Client: The target is an Ig-like domain of human SPEG neighbor protein: PRVLEPLKDVVLIEGSAAKLTCRISAFPDPFIRWSKDGKELRDGPKYRYVFEDPDVVALVVRDGELADLGQYSINVTNPFGQCSDSARIL
The starting nanobody, numbered sequentially like the target, is: QVQLQESGGGSVQAGGSLRLSCVASGSVSSINFYDWYRQAPGKQRELVAGILSSGRTSYGDFVKGRFTISRDNAKNTVYLQMDSLKPEDTAVYYCAAFIFRGPSVVTDYWGHGTQVTVSS

The predicted pose of the binder on its target:
């Protein structure tokens, strides 16, 4: 797999959501994991895994607060290997 | 602006079924995904199910195949079919819709909720 358009840093607005987006080439059968400061994030009410089109992947961080600032990473795995990228929520 | 209206809640015996509906109005073509959430008294809100505009679905771990989310684009309606209901499924169920307003901006809209009560 490859990152085609990388993540970019985003600014957090307290009480709002932040969205980190990248475009990847990960066919077939990609597995996506997002993490913050090295800790895996579970898809759920706080962190939402979003898949747009076949090759655009995003993470939505809801109810933004100061604790949400930091470095977020995506790890993409398929049968042929893995790739990763990182960006900051500021 | 998006407005969401849930319906289909009510009381049912354990083992029964309910089908919740969520009708969206307003800027519905802009909606990127819908979720169903639930909240029982004294508990945190938790994800039940989600559906993207592409049709791809996801479910909270506690669902274990008992619930199915679906949508009807012609009616701008999202459904939650709930089967094999248990007393612990008792909660207010909320529909939420999410619109991406830019690469880093998401706006969410919430319905008022519909009560589901499951008797043992």
């Amino acid at each position: 797999p490859r990152v085609l358009e990388p993540l970019k840093d985003v600014v957090l607005i307290e009480g709002s959501a932040a969205k980190l987006t990248c475009r990847i080439s990960a066919f077939p059968d990609p597995f996506i994991r997002w993490s913050k400061d090295g800790k895996e994030l579970r898809d759920g009410p706080k962190y939402r895994y979003v898949f747009e089109d076949p090759d655009v992947v995003a993470l939505v961080v809801r109810d933004g607060e100061l604790a949400d600032l930091g470095q977020y990473s995506i790890n993409v795995t398929n049968p042929f290997g893995q790739c990763s990228d990182s960006a900051r929520i500021l | 602006q998006v407005q969401l209206q849930e319906s289909g809640g009510g009381s049912v015996q354990a083992g029964g079924s309910l089908r919740l509906s969520c009708v969206a109005s307003g800027s519905v073509s802009s909606i990127n995904f819908y979720d169903w959430y639930r909240q029982a008294p004294g508990k945190q809100r938790e994800l039940v199910a989600g559906i993207l505009s592409s049709g791809r679905t996801s479910y909270g771990d506690f669902v274990k195949g008992r619930f199915t989310i679906s949508r009807d684009n012609a009616k701008n309606t999202v459904y939650l079919q709930m089967d094999s209901l248990k007393p612990e499924d008792t909660a207010v169920y909320y529909c939420a819709a999410f619109i991406f307003r830019g690469p880093s901006v998401v706006t969410d809209y919430w319905g008022h909720g519909t009560q589901v009560t499951v008797s043992s």

Consultant: Every structure and binding effect here is inferred by computation, not observed.

Client: The first design puts asparagine in place of the binder's Ser58, which grazes target Asp43, and leucine in place of Phe98, which rests on target Arg62. Is that affinity-enhancing, affinity-reducing or neutral?

Consultant: Affinity-enhancing, by prediction, so this becomes the current lead. Asn58 in CDR2 hydrogen-bonds to target Arg48, Leu98 in CDR3 touches both Val60 and Arg62, and binder Asp35 gains a salt bridge to Arg62. Better pairing with the arginines probably helps, though neither mutation can take sole credit.

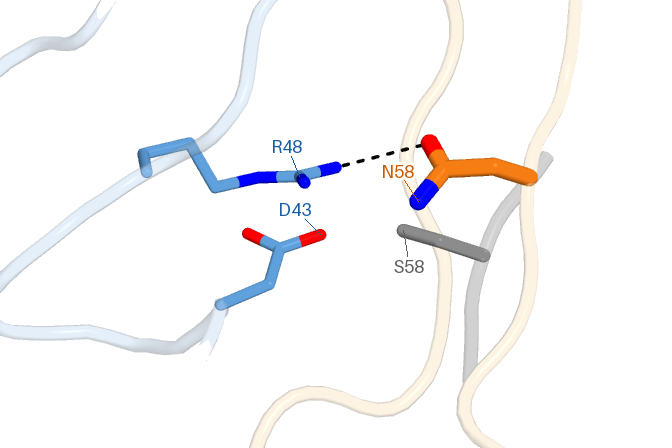
Asparagine in place of Ser58 near target Asp43 and Arg48, with the old side chain gray, the new one orange and target residues blue. Dashes in these pictures mark polar contacts in a single prediction; the discussion ignores those that don't recur across predictions.

Client: Next is phenylalanine in place of Leu98, with isoleucine in place of both Gly102, which brushes target Lys19, and Pro103, whose backbone bonds to target Thr21. More or less avid binding?

Consultant: Far less avid, it seems, with no reliable pose predicted. Replacing glycine and proline together may reshape CDR3, but the cause is unresolved.

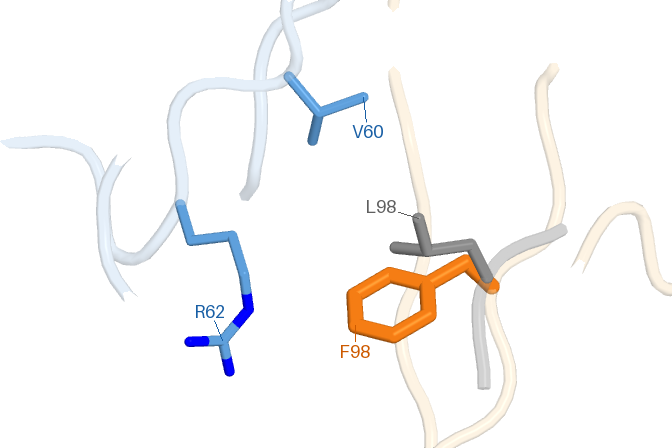
Phenylalanine in place of Leu98, with target Val60 and Arg62.

Client: In CDR2, Arg56 lies against target Phe51. Does tyrosine in its place improve or worsen binding?

Consultant: It worsens predicted binding. Tyrosine still meets Phe51, but binder Ser54 loses a hydrogen bond to target Asp53. A positive side chain may better suit this acidic stretch.

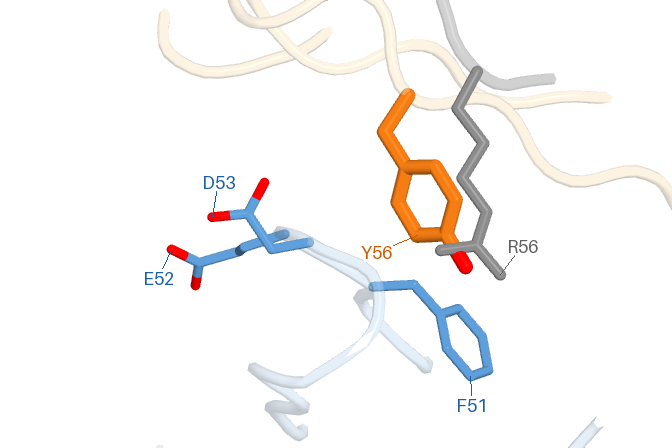
Tyrosine in place of Arg56, with target Phe51, Glu52 and Asp53.

Client: Take valine in place of Asn58, lysine in place of Leu98 and serine in place of Pro103, where the partners are target Arg48, Val60 with Arg62, and Thr21 respectively. Might binding be poorer?

Consultant: No, it is expected to be similar, and the current lead stays. The pose shifts: Val58 touches target Gly44 and Arg48, Ser103 keeps the Thr21 bond, and Lys98 sits near the like-charged Arg62. Binder Asp35 loses its salt bridge to Arg48, perhaps offset by Phe33 reaching target Val60 and Arg62.

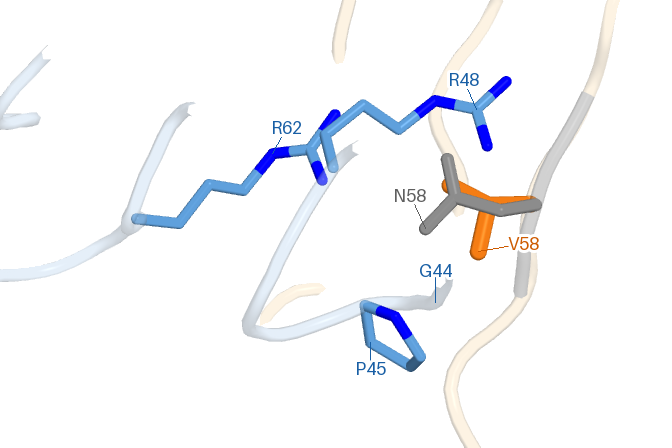
Valine in place of Asn58 near target Gly44, Pro45, Arg48 and Arg62, with the old binder overlaid on the new pose.

Client: What about serine in place of Gly102, beside target Lys19, and arginine in place of Pro103, at Thr21? Tighter, looser or the same?

Consultant: Tighter, as modelled, and both mutations carry forward. Ser102 only skims Lys19. Arg103 keeps the backbone bond, lies against Thr21 and adds hydrogen bonds to the target backbone at Pro6 and Thr21. That reach plausibly outweighs repulsion from target Lys8, though serine may contribute.

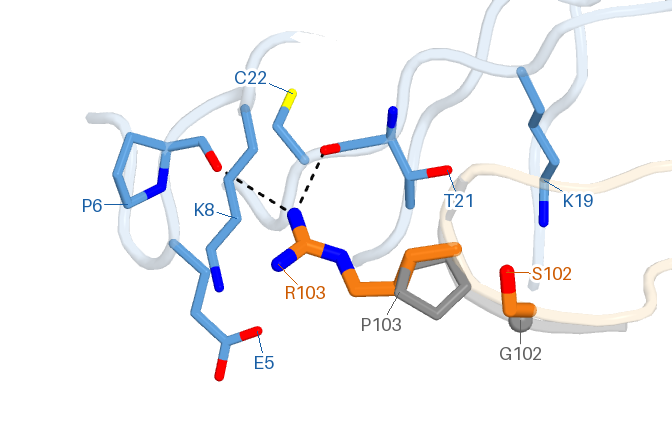
Arginine in place of Pro103 and serine in place of Gly102, with target Pro6, Lys8, Lys19 and Thr21.

Client: Phe100 in CDR3 nestles against target Lys19, Val50 and Glu52. How would you categorise isoleucine in its place?

Consultant: Strongly affinity-reducing in the prediction, which finds no dependable pose. Isoleucine is also hydrophobic, so the ring's size and flatness probably matter for spanning those residues.

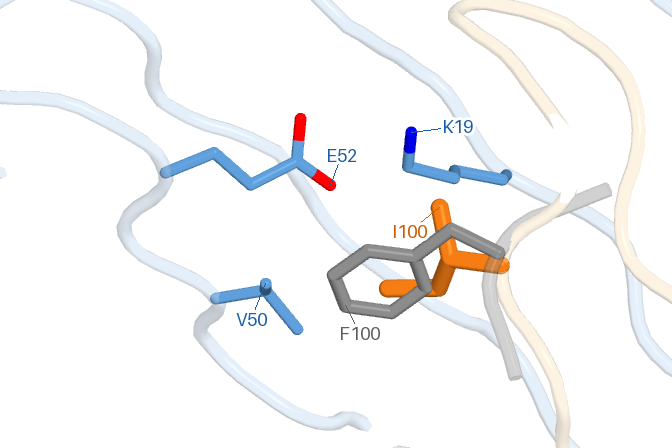
Isoleucine in place of Phe100, with target Lys19, Val50 and Glu52.

Client: Ser54 in CDR2 now scarcely reaches target Asp53. With phenylalanine in its place, is binding more or less avid?

Consultant: Apparently neither; predicted binding is unchanged, and we keep the current lead. The ring meets target Glu52, but covering an acidic residue may offer little.

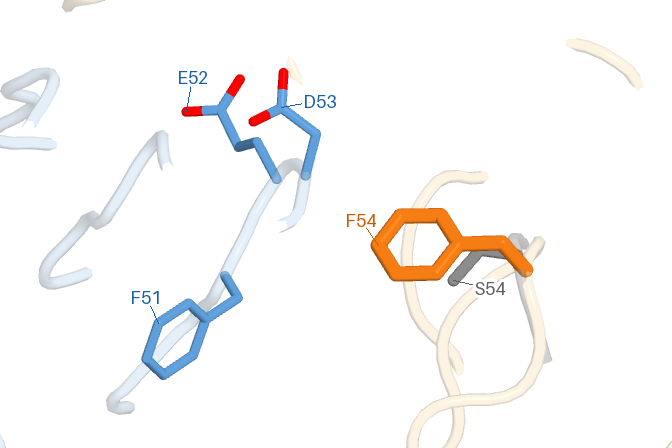
Phenylalanine in place of Ser54, with target Phe51, Glu52 and Asp53.

Client: Consider aspartate in place of Leu52, which leans on target Glu52, and proline in place of Arg103, which bonds to target Pro6 and Thr21. Better or worse?

Consultant: Worse, computationally. Asp52 hardly touches target Phe51, and Pro103 retains only its backbone bond to Thr21. Both the lost hydrogen bonds and a negative charge near target Glu52 could be responsible.

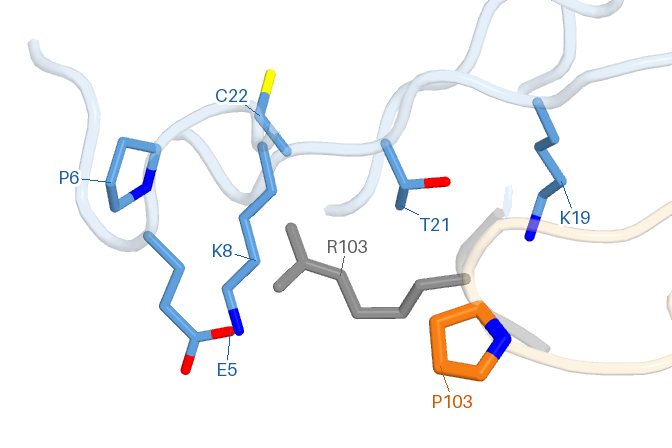
Proline in place of Arg103, with target Pro6, Lys8, Lys19 and Thr21.

Client: Now glutamate in place of Leu52, and leucine in place of Ser104, which touches target Val10 and pairs backbones with Lys19. Should we expect poorer binding?

Consultant: Yes, poorer binding is expected. Both new side chains make only glancing contacts, and the Val10 contact and backbone pairing disappear, although binder Arg103 gains a salt bridge to target Glu5. A small residue at 104 may let the backbones approach, but the glutamate could also hurt.

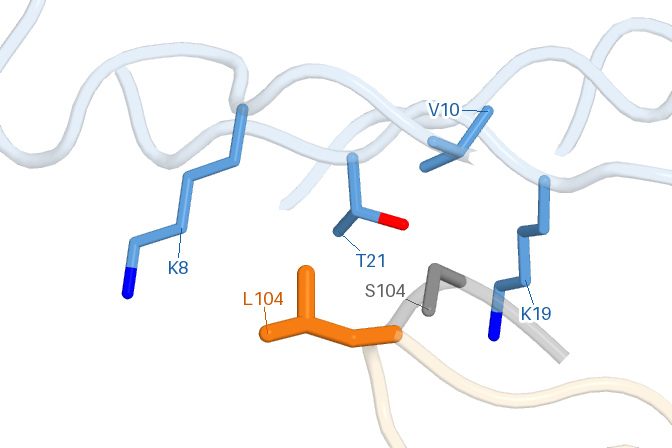
Leucine in place of Ser104, with target Lys8, Val10, Lys19 and Thr21.

Client: Your verdict on arginine in place of Gly50, which just reaches target Arg48, and lysine in place of Leu52, against target Glu52?

Consultant: Much looser by prediction, with no credible pose. Two long, positive side chains near Arg48 may bring crowding and repulsion.

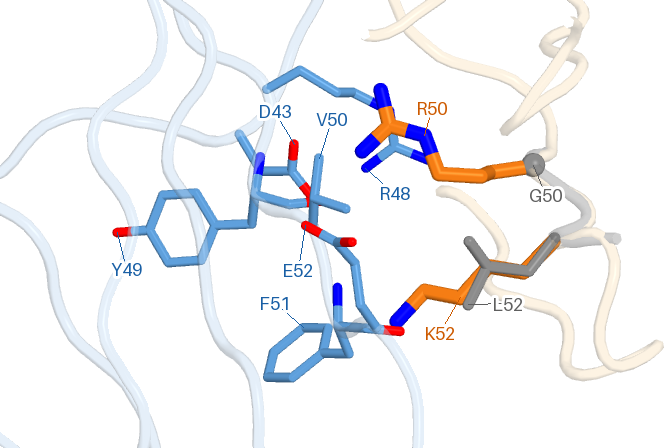
Lysine in place of Leu52 and arginine in place of Gly50, overlaid on the earlier pose near target Arg48, Val50, Phe51 and Glu52.

Client: Please categorise phenylalanine in place of Leu52, with isoleucine in place of Ser102, which skims target Lys19.

Consultant: Affinity-neutral as computed, so neither is adopted. Phe52 settles on target Val50 and Phe51, while Ile102 has no lasting contact. Another hydrophobic residue seems acceptable at 52.

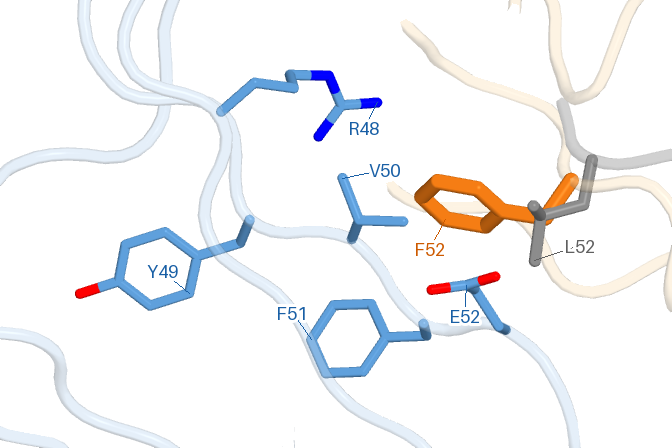
Phenylalanine in place of Leu52, with target Val50, Phe51 and Glu52.

Client: Asn32 in CDR1 has no persistent target contact. With aspartate in its place, is binding more or less avid?

Consultant: More avid, the prediction suggests, making this the current lead. Asp32 makes no regular contact either, so contacts do not explain the gain. Loop shape or longer-range charge effects are possibilities.

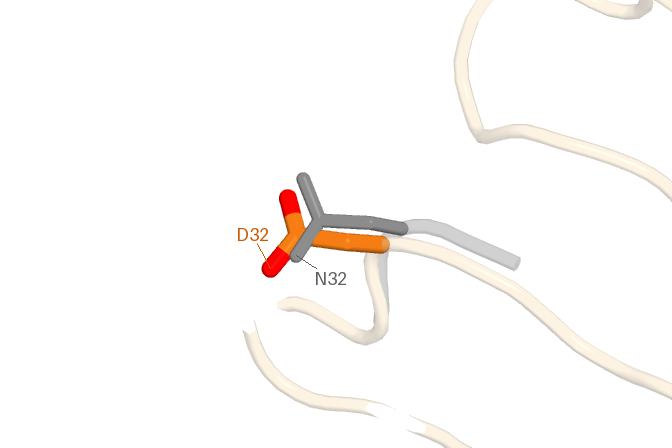
Aspartate in place of Asn32, with no target residue close enough to show.

Client: Does tyrosine in place of both Asn58, bonded to target Arg48, and Leu98, resting on target Val60, improve or worsen binding?

Consultant: It worsens modelled binding sharply. The pose moves, with Tyr58 on target Gly44 and Arg48 and Tyr98 on Ala17, and binder Asp35 loses its hold on Arg48. Two large rings may not fit the original arrangement.

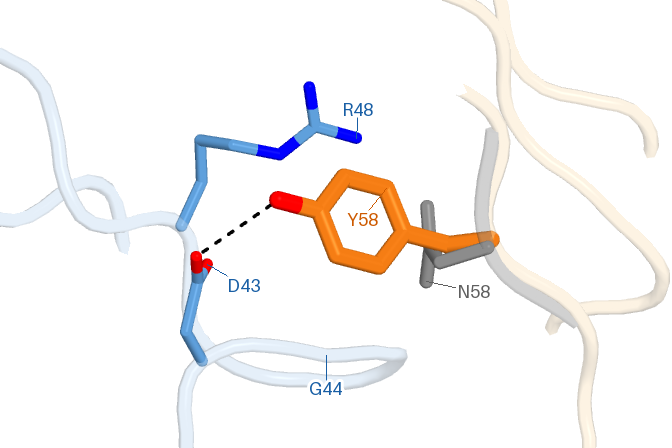
Tyrosine in place of Asn58 near target Asp43, Gly44 and Arg48, with the old binder overlaid on the new pose.

Client: Might aspartate in place of Leu52 and serine in place of Asn58, at target Glu52 and Arg48, bind more poorly?

Consultant: Yes, far poorer binding is expected. Ser58 still hydrogen-bonds to Arg48, but Asp52 only brushes Phe51, and binder Asp35, Tyr37 and Leu98 each lose a packing contact. Shortening or repolarising these CDR2 side chains may unsettle the surrounding interface.

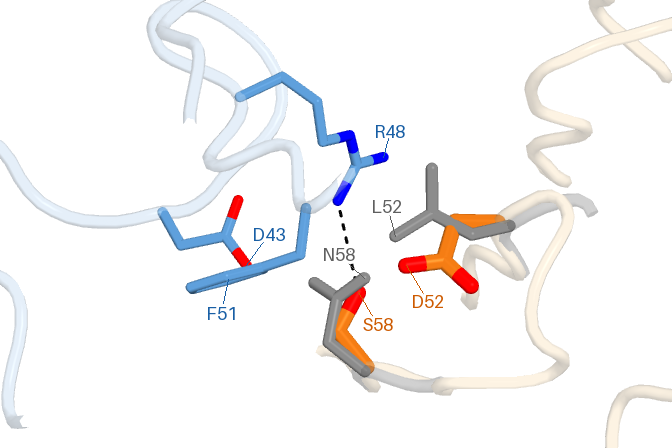
Serine in place of Asn58 and aspartate in place of Leu52 near target Asp43, Arg48 and Phe51, with the old binder overlaid on the new pose.

Client: Give a verdict on isoleucine in place of Val28, glycine in place of Ser54 and aspartate in place of Thr107. None of these, one per CDR, now touches the target consistently.

Consultant: Tighter, by prediction, and all three enter the current lead. The replacements make no stable contacts either, leaving the gain unexplained and its source among them unknown.

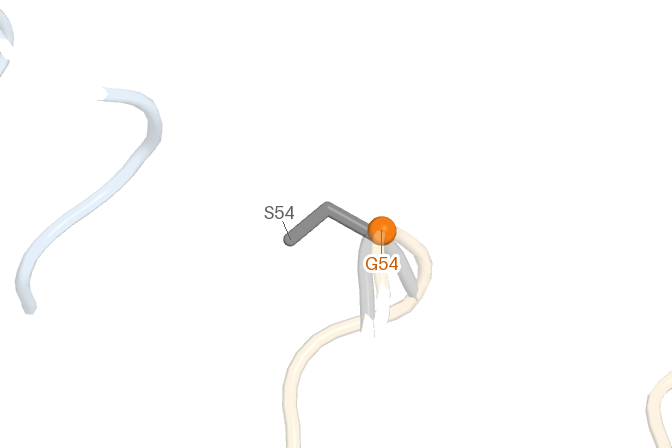
Glycine in place of Ser54, with no target residue within drawing range.

Client: Categorise methionine in place of Tyr34, which has no regular target contact, together with serine in place of Leu52, against target Glu52.

Consultant: Affinity-reducing, as modelled. Neither new residue engages the target, and binder Val106 loses target Ala18, despite new hydrogen bonds elsewhere. This fits a preference for hydrophobic bulk at 52, though that position is never changed alone.

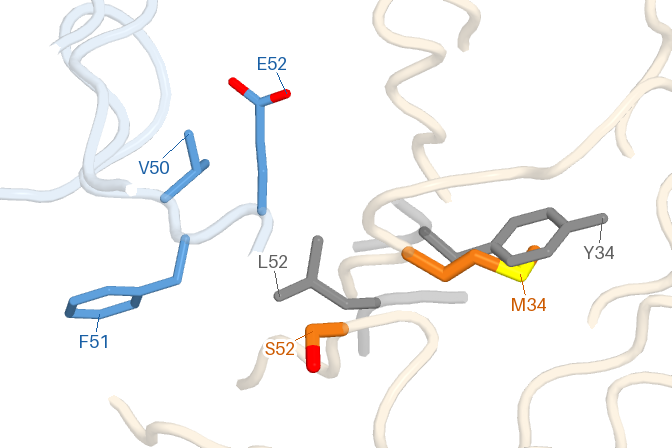
Serine in place of Leu52 and methionine in place of Tyr34, with target Val50, Phe51 and Glu52.

Client: Leu98 contacts target Val60, and Asp108 forms a salt bridge with target Arg62. With isoleucine and threonine in their respective places, is binding more or less avid?

Consultant: Much less avid, the model indicates. Thr108 touches Arg62 but cannot pair charges with it, Ile98 loses Val60, and binder Ser104 loses its backbone bond to target Lys19. The missing salt bridge is a likely contributor, though isoleucine's different branching may matter too.

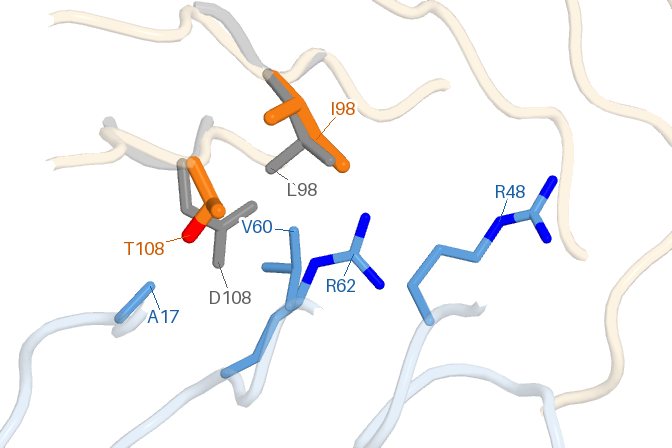
Threonine in place of Asp108 and isoleucine in place of Leu98, with target Ala17, Arg48, Val60 and Arg62.

Client: Arg56 now both lies against target Phe51 and bonds to its backbone, while Ser102 skims Lys19. Do threonine in place of Arg56 and tyrosine in place of Ser102 improve or worsen binding?

Consultant: They greatly worsen predicted binding. Thr56 only grazes target Asp53, Tyr102 finds no partner, and binder Arg103 loses bonds to target Glu5, Pro6 and Thr21. Threonine probably lacks the reach, and tyrosine may disturb CDR3.

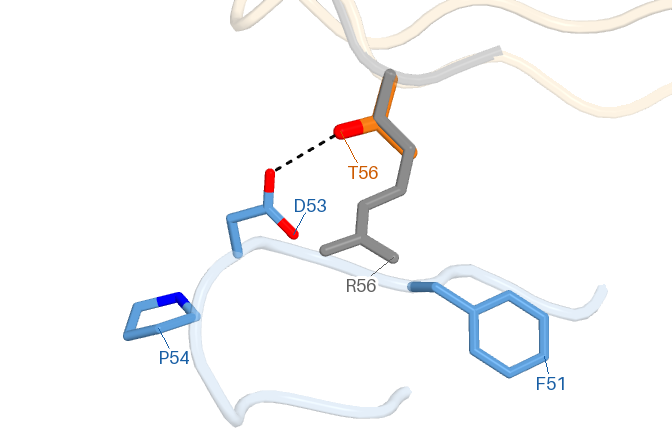
Threonine in place of Arg56, with target Phe51, Asp53 and Pro54.

Client: Phe33 in CDR1 covers target Arg48 and Val50, while Arg101 has no lasting contact. Might isoleucine in place of Phe33 and leucine in place of Arg101 bind more poorly?

Consultant: Yes, poorer binding is expected. Ile33 keeps Val50 but loses Arg48, and Leu101 stays uninvolved. An aromatic face probably suits arginine better, although the two mutations are not separated.

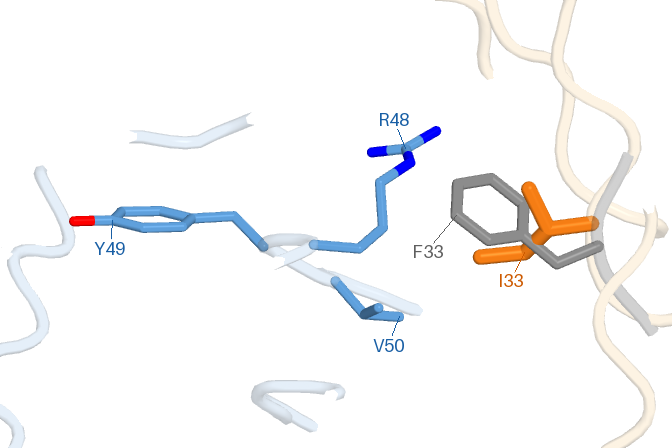
Isoleucine in place of Phe33, with target Arg48, Tyr49 and Val50.

Client: Which design is best overall?

Consultant: The current lead, carrying Ile28, Asp32, Gly54, Asn58, Leu98, Ser102, Arg103 and Asp107. It is predicted to bind far better than the start, with a confidently modelled interface: QVQLQESGGGSVQAGGSLRLSCVASGSISSIDFYDWYRQAPGKQRELVAGILSGGRTNYGDFVKGRFTISRDNAKNTVYLQMDSLKPEDTAVYYCAALIFRSRSVVDDYWGHGTQVTVSS

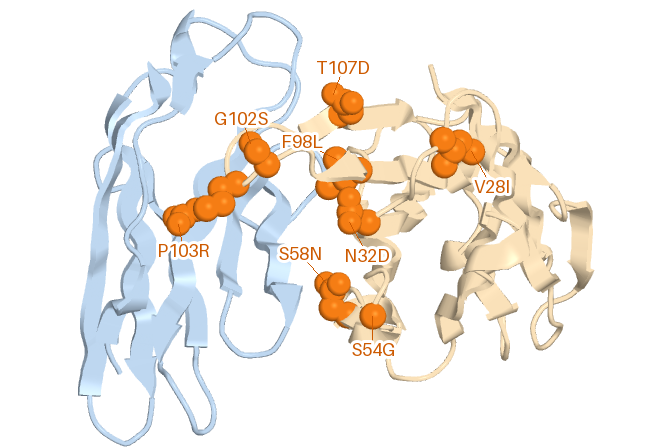
The final complex, with the target pale blue, the binder pale orange and the changed side chains as orange spheres.

Client: What does this target want from a binder?

Consultant: The predictions favor acidic and polar partners for target Arg48 and Arg62: binder Asp35 bridges both, Asn58 bonds to Arg48, and Asp108 and Tyr37 engage Arg62. They favor aromatic rings at 33 and 100 over target Val50, hydrophobic bulk at 52, and leucine at 98 against target Val60. Arginines at 56 and 103 reach the target backbone, while small Ser104 pairs with the backbone of target Lys19. Asp32 also helps, without a visible contact.

They disfavor isoleucine at 100 and tyrosine at 56, each tested alone. Evidence from combined mutations also argues against charged or small polar residues at 52, arginine at 50, leucine at 104, tyrosines at both 58 and 98, and removing the charge at 108.